The starting design is a nanobody directed at demethylmacrocin O-methyltransferase. All structures and binding changes described here are computational predictions, and none has been checked by measurement.

Target sequence: MDPPLTELAMKHGTDKHREGKVLITRQGTTMAVGGHLYAPHYDFHFGPLRHRAINVLEIGVGGFEDPNAGGESLRMWKEYFSKAQIVSLDYYDKTALQEDRIRIYHGSQDDPALLKRMHDECGGFDVIVDDGSHRCDHVIASFKILFPLLRSGGIYAVEDLETSYWRVTGGSSTDLNATTSSMGFFKSLLDGLNHKEFEIAGYEPTYFDKHIVSMTFYHNLVIIYKGNNDEESNVMVNNEMPEALASLWPEFDWMKKT

Starting nanobody: QVQLQESGGGLVQAGESLRLSCAASGGTSSLWAMGWFRQAPGKEREFVASILIGVDFTYAMDFVKGRFTISRDNSKNTLYLQMNSLKPEDTAVYYCAASRDPDDFLDESGYDYWGQGTQVTVSS

Predicted complex (target, then binder):
Amino acid sequence: MDPPLTELAMKHGTDKHREGKVLITRQGTTMAVGGHLYAPHYDFHFGPLRHRAINVLEIGVGGFEDPNAGGESLRMWKEYFSKAQIVSLDYYDKTALQEDRIRIYHGSQDDPALLKRMHDECGGFDVIVDDGSHRCDHVIASFKILFPLLRSGGIYAVEDLETSYWRVTGGSSTDLNATTSSMGFFKSLLDGLNHKEFEIAGYEPTYFDKHIVSMTFYHNLVIIYKGNNDEESNVMVNNEMPEALASLWPEFDWMKKT
Amino acid sequence: QVQLQESGGGLVQAGESLRLSCAASGGTSSLWAMGWFRQAPGKEREFVASILIGVDFTYAMDFVKGRFTISRDNSKNTLYLQMNSLKPEDTAVYYCAASRDPDDFLDESGYDYWGQGTQVTVSS
Repeated sequence: MDPPLTELAMKHGTDKHREGKVLITRQGTTMAVGGHLYAPHYDFHFGPLRHRAINVLEIGVGGFEDPNAGGESLRMWKEYFSKAQIVSLDYYDKTALQEDRIRIYHGSQDDPALLKRMHDECGGFDVIVDDGSHRCDHVIASFKILFPLLRSGGIYAVEDLETSYWRVTGGSSTDLNATTSSMGFFKSLLDGLNHKEFEIAGYEPTYFDKHIVSMTFYHNLVIIYKGNNDEESNVMVNNEMPEALASLWPEFDWMKKT
Repeated sequence: QVQLQESGGGLVQAGESLRLSCAASGGTSSLWAMGWFRQAPGKEREFVASILIGVDFTYAMDFVKGRFTISRDNSKNTLYLQMNSLKPEDTAVYYCAASRDPDDFLDESGYDYWGQGTQVTVSS
């Protein structure tokens, strides 16, 4: 029987299911911080891939600078994905935590050369989870580098979107649409799901317009599916309203009646 | 069939600026990346900066970071390299390159189309 991911998240001591973190302040005091409720959402989306021979990347190993601390979520993913190779990277050297089916790289998530090398050495990625620095600039950079490298049909997840609202991590609570924040950036991609409907003559779709097929937002988490976003408009032709239909809309005024 | 033509090179004094242009033609709608490489006398050609067109991501090597800015005018299919605070060590032939494939955008092997180059000479 396949245990639910919530059970595995607790078993391995992750913060992906209700369990909090203990933080040490600059003054050396400890404080408990609540955890997240990501595990049920992950189980819903990742469940179909659970027993597939796939490559799963999680950015971030955890445990800060201690080379022997962290890896809880990697071991959770290894148990959850029964046939997967689990790949990770961390700013700190965590290679001591490598084990069978867990490979760890050392470097920054915004380094295109590192990310490309990881992709090529591992043979590509089917699932990517960003649980890294949570700096908005790193989240955006790694997404722009890695989403093109994600296999079609693959899933890209970004955790801890709360940093989108905090100045220390490059976010803003006063400009919720700032595309320099993680949340603002991902929201800016939403209209592209419907890019065939744009009334913009000669519109050239972006890579994200062409390849994001769905985005699901939960509290502090986004799940993004990659594929071919190529369904034709039922009305528009090459991003232009056909002349015959354009003339009908102004004369059909029933929507103004209240 | 993609054709690239560089312009804007020349002789300048150290500390001055130049703007290189690269006009692209011939089936440019499917380009994934465009970039700049340079080759100093007696040295291997080296990557300078690139733009991943489809995701609007730019990357420049550390030795030019903060001084060179890559940009692109989509309406004219023109790539630019704004070079500020030029140093004599920036003296090189600068090449524009383009790729349709996201395989490797940091290495010249990932680029299929090349311009003939434009000379930049920075005097001390």

Numbering runs sequentially along each chain, without an antibody scheme. The nanobody sits on a largely helical patch. In CDR1, Trp32 rests on the target's Pro148 and Tyr207. In CDR2, Gly54 forms a backbone-to-backbone hydrogen bond with target Tyr207, and the backbone of Asp56 bonds to target Lys144. Val55 lies against the target's Lys144, Tyr207 and Phe208, while Phe57 covers its Pro112, Ala141, Lys144 and Ile145. Tyr59, along with Phe105 of CDR3, meets target Pro112, and Leu106 meets target Ala113.

Each candidate carries swaps in the nanobody and is compared with the current lead, initially this design.

After Trp32Phe/Val55Asp, predicted binding deteriorates sharply. No reliable pose emerges, so any explanation rests on the old contacts. Phenylalanine offers target Pro148 and Tyr207 a smaller ring, while aspartate puts a charge where valine lay against aromatic rings. Burying that charge is plausibly costly, even near target Lys144.

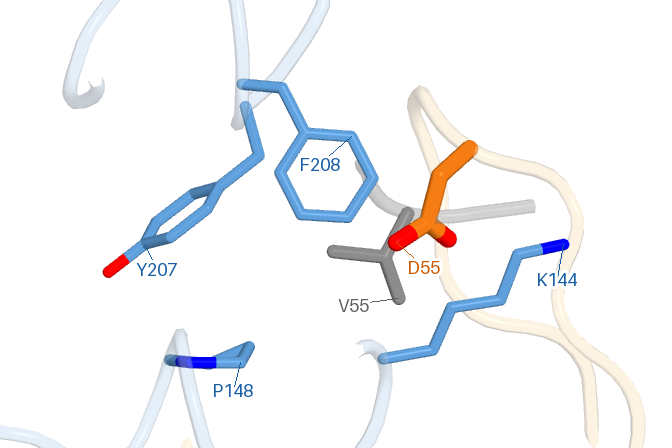
Val55Asp overlaid on the earlier pose near target Lys144, Tyr207 and Phe208, with the old side chain gray, the new one orange and target residues blue. In every panel, a dashed line is a polar contact in that particular model; some don't hold up in repeat predictions, and the text doesn't count them.

Modeling suggests that Gly54Arg/Phe57Met greatly loosens binding. The complex cannot be placed with confidence. A long, positive arginine may fit poorly near target Lys210, and flexible methionine lacks the flat face that Phe57 laid over target Ala141 and Ile145.

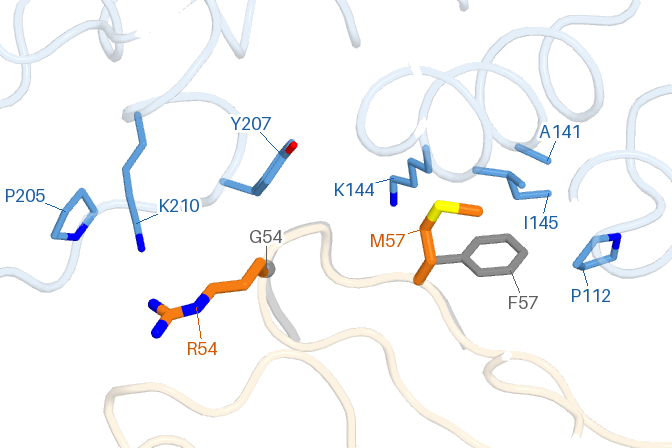
Gly54Arg/Phe57Met overlaid on the earlier pose, with target Ala141, Ile145, Tyr207 and Lys210.

Val55Asp/Phe57Val is likely very detrimental to binding. Again the pose is uncertain. Both original side chains lay against target Lys144, whose long hydrocarbon stem can serve as a nonpolar surface. Charging one and shrinking the other probably strips away much of that packing.

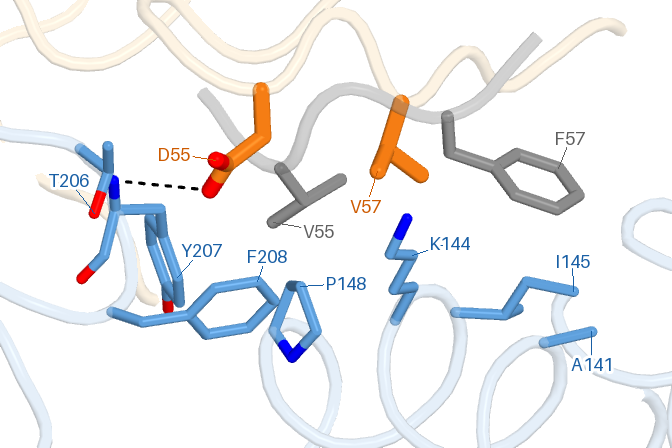
Val55Asp/Phe57Val beside target Lys144, Ile145, Tyr207 and Phe208.

Per the model, Trp32Val/Gly54Val/Val55Glu probably impairs recognition severely. There is no dependable pose, and all three positions had touched target Tyr207. Losing a ring, adding a branched side chain at a backbone hydrogen bond and introducing a charge could each contribute.

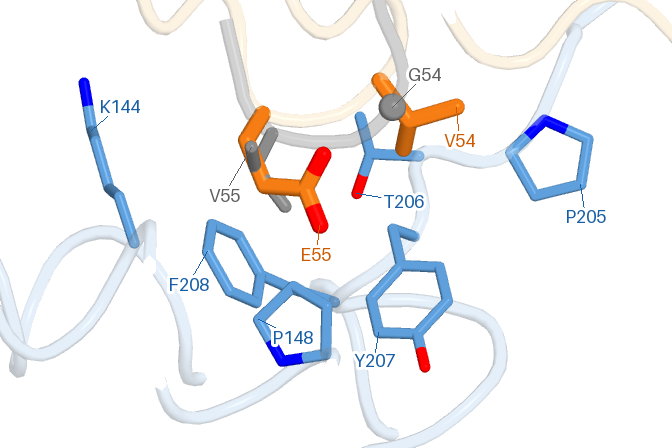
Gly54Val/Val55Glu overlaid on the earlier pose near target Lys144, Tyr207 and Phe208.

It would seem that Trp32Leu/Asp103Tyr leaves predicted affinity far lower. Asp103 only grazed target Lys116, whereas Trp32 had real contact with target Pro148 and Tyr207. That makes the lost ring a natural suspect, though without a settled pose a poorly fitting tyrosine cannot be excluded.

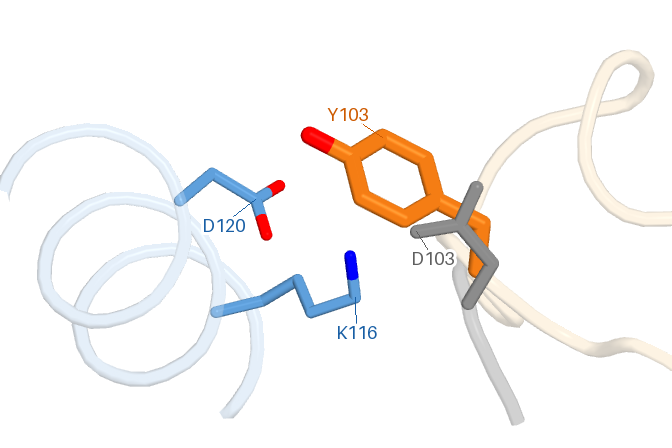
Asp103Tyr overlaid on the earlier pose near target Lys116 and Asp120.

With Phe57Leu/Asp104Asn, the binder likely ranks below the current lead. Its placement is unresolved. Leucine keeps position 57 hydrophobic but gives up the ring, hinting that shape matters there. Asparagine also removes a negative charge that just reached target Lys116.

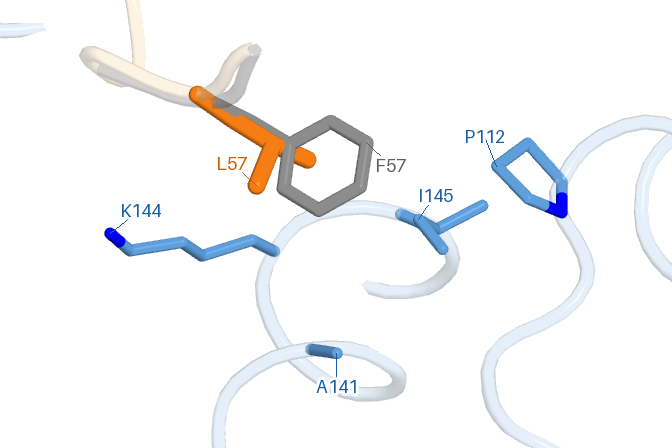
Phe57Leu among target Pro112, Ala141, Lys144 and Ile145.

After Gly54Gln/Phe57Tyr, predicted binding improves. Gln54 keeps the backbone bond to target Tyr207 and adds side-chain packing against it, which glycine cannot supply. Tyr57 still covers target Ala141, Lys144 and Ile145, although it loses Pro112. The added packing may explain the gain, but the swaps arrive together. Both carry forward into the new lead.

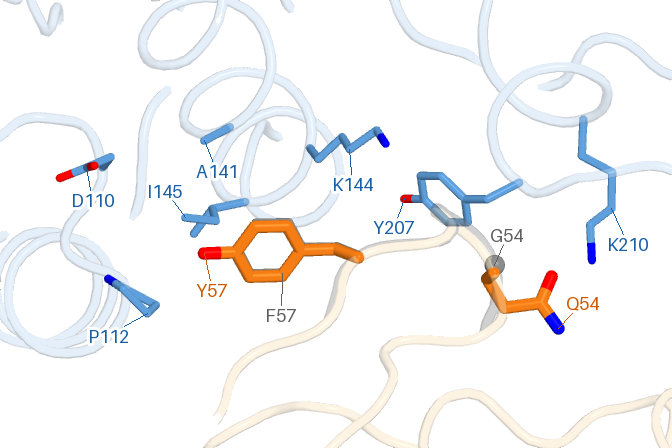
Gly54Gln/Phe57Tyr with target Ala141, Lys144, Ile145, Tyr207 and Lys210.

The modeled complex suggests that Gln54Glu/Asp103Glu/Leu106Asn loosens binding. Glu54 loses the backbone bond and packing with target Tyr207, and only skims it, Thr206 and Lys210. A nearby opposite charge evidently guarantees no salt bridge. Glu103 keeps a backbone bond to target Lys116 but loses the salt bridge Asp103 makes in the current lead, and polar Asn106 scarcely reaches target Ala113. A new bond from Tyr57 to the backbone of target Asp110 apparently cannot compensate.

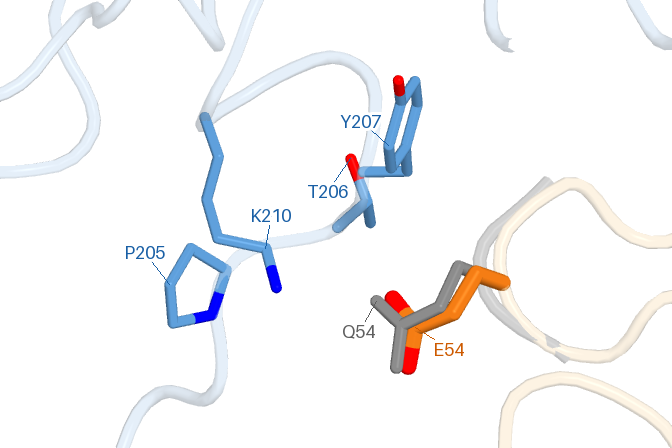
Gln54Glu near target Thr206, Tyr207 and Lys210.

Trp32Tyr/Asp103Glu is likely beneficial for binding. Tyr32 keeps a ring on target Tyr207 but lets go of Pro148, and Glu103 retains only a faint touch on target Lys116. These local losses do not explain the gain. Elsewhere, however, Gln54 gains a hydrogen bond to target Lys210 and Tyr57 reaches target Pro112, so CDR2 may be seated better. This candidate becomes the current lead.

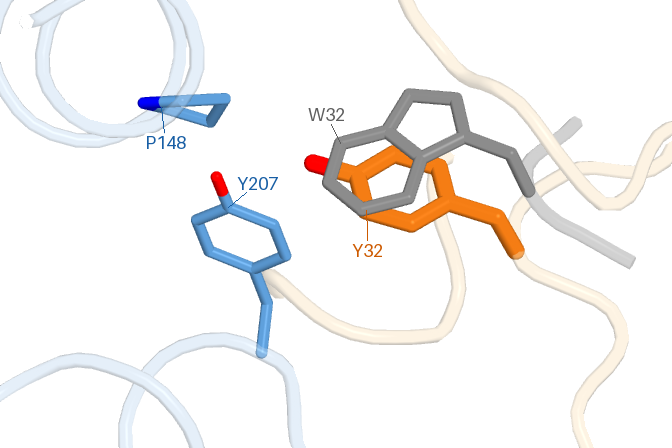
Trp32Tyr beside target Pro148 and Tyr207.

Per the model, Tyr57Phe/Ser99Ile probably impairs recognition badly. No trustworthy pose remains. Phenylalanine occupied position 57 in the starting complex, so suspicion leans toward Ile99. Ser99 had no lasting target contact, but a bulkier, branched residue there could distort CDR3.

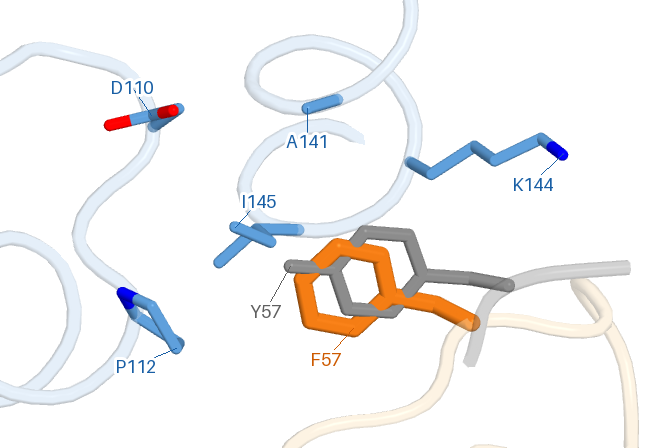
Tyr57Phe with target Asp110, Pro112, Ala141, Lys144 and Ile145.

It would seem that Ala33Gly/Tyr57Phe leaves predicted affinity about where it was. Phe57 covers the same target residues as tyrosine, position 33 stays off the target, and Glu103 picks up contact with target Leu149. The ring thus appears to matter more than its hydroxyl, which strengthens the case against Ile99. The lead is unchanged.

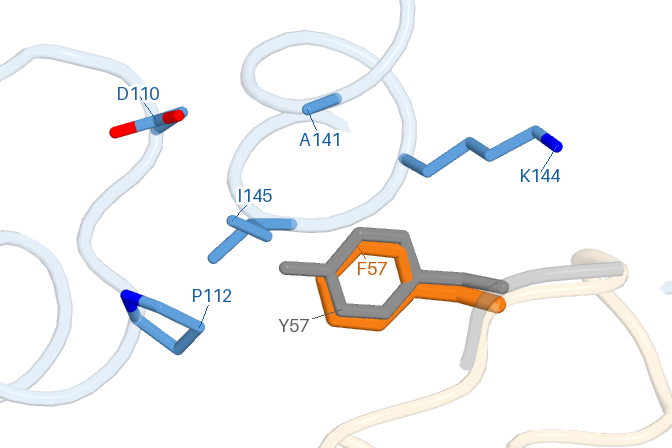
Tyr57Phe beside target Pro112, Ala141, Lys144 and Ile145.

With Ser30Gly/Gln54Thr, the binder likely ranks far below the current lead. The model finds no convincing pose. Ser30 merely brushed target Glu204, while Gln54 packed against target Tyr207 and hydrogen-bonded to its backbone and to Lys210. Short, branched threonine probably cannot reproduce this, though glycine may also make CDR1 more flexible.

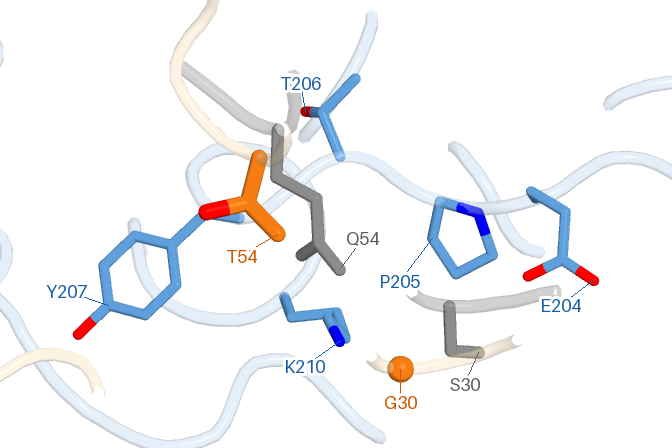
Ser30Gly/Gln54Thr near target Glu204, Tyr207 and Lys210.

After Tyr57Phe/Arg100Leu/Glu103Asp, predicted binding remains comparable. Phe57 again preserves the ring's contacts. Position 100 makes no stable contact before or after, and Asp103 loses the faint touch on target Lys116. The binder's Pro102 now rests on target Pro148, but with no net gain the lead stays.

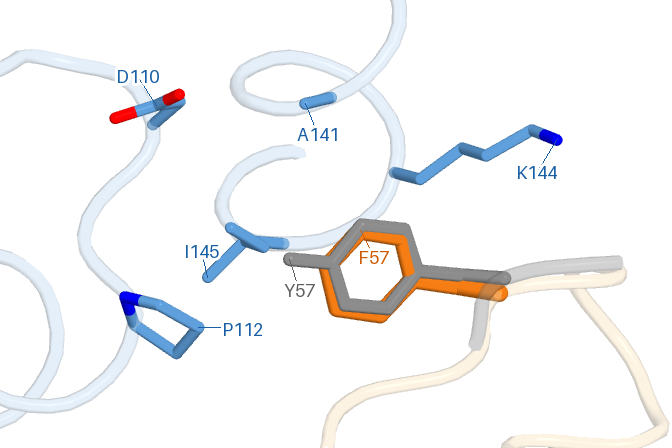
Tyr57Phe near target Asp110, Pro112, Ala141, Lys144 and Ile145.

Modeling suggests that Val55Arg/Tyr57Gln/Glu103Ile greatly loosens binding. The pose is again unreliable. Arginine brings bulk and positive charge beside target Lys144, and glutamine removes the ring over target Ala141 and Ile145. These seem likelier causes than the swap at marginal position 103.

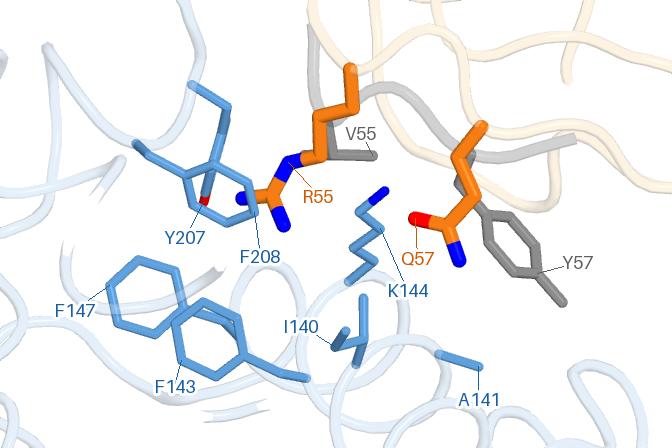
Val55Arg/Tyr57Gln overlaid on the earlier pose near target Ala141, Lys144, Tyr207 and Phe208.

Ala33Gly/Arg100Leu/Glu103Asp is likely beneficial for binding. None of the three new residues holds a lasting target contact, so the effect is presumably indirect. The binder's Pro102 gains target Pro148, while Tyr57 loses target Pro112. The Pro102 contact also appeared in the comparable candidate sharing these CDR3 swaps, so it cannot explain the gain alone. All three swaps are kept.

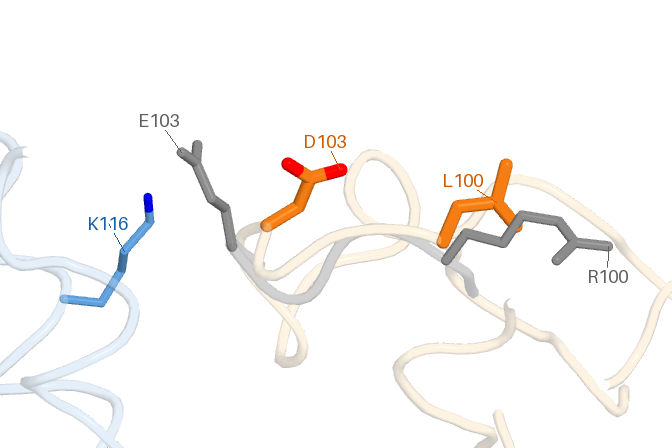
Arg100Leu/Glu103Asp shown with target Lys116.

This candidate is the best overall, and is predicted to bind far better than the start, with a moderately confident interface. It carries Trp32Tyr/Ala33Gly/Gly54Gln/Phe57Tyr/Arg100Leu, with position 103 back to aspartate.

Final nanobody: QVQLQESGGGLVQAGESLRLSCAASGGTSSLYGMGWFRQAPGKEREFVASILIQVDYTYAMDFVKGRFTISRDNSKNTLYLQMNSLKPEDTAVYYCAASLDPDDFLDESGYDYWGQGTQVTVSS

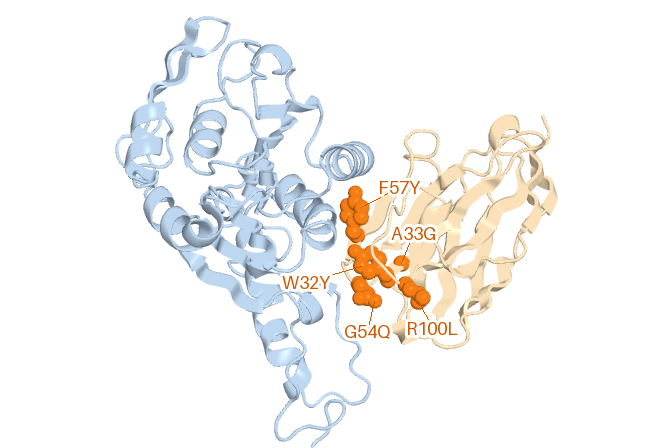
The final complex, with the target pale blue, the nanobody pale orange and side chains that differ from the start as orange spheres.

The predictions favor a binder whose CDR2 covers the target's surface around Lys144, Ile145, Tyr207 and Phe208. They favor glutamine at binder position 54, keeping the backbone bond to target Tyr207 while reaching Lys210, a small nonpolar valine at 55, and tyrosine or phenylalanine at 57. The backbone of Asp56 holds target Lys144, and tyrosine at 32 suits target Tyr207. Around this core, the binder's Pro102 covers target Pro148 and Tyr207, while Tyr59, Phe105 and Leu106 supply hydrophobic contact along target Pro112 and Ala113. Position 103 accepts either acidic residue, and its salt bridge appears dispensable.

The predictions disfavor charge at 54 or 55, branched residues at 54, non-aromatic residues at 32 or 57, and probably bulk at 99. Since every swap came with others, these preferences are inferences from patterns across candidates.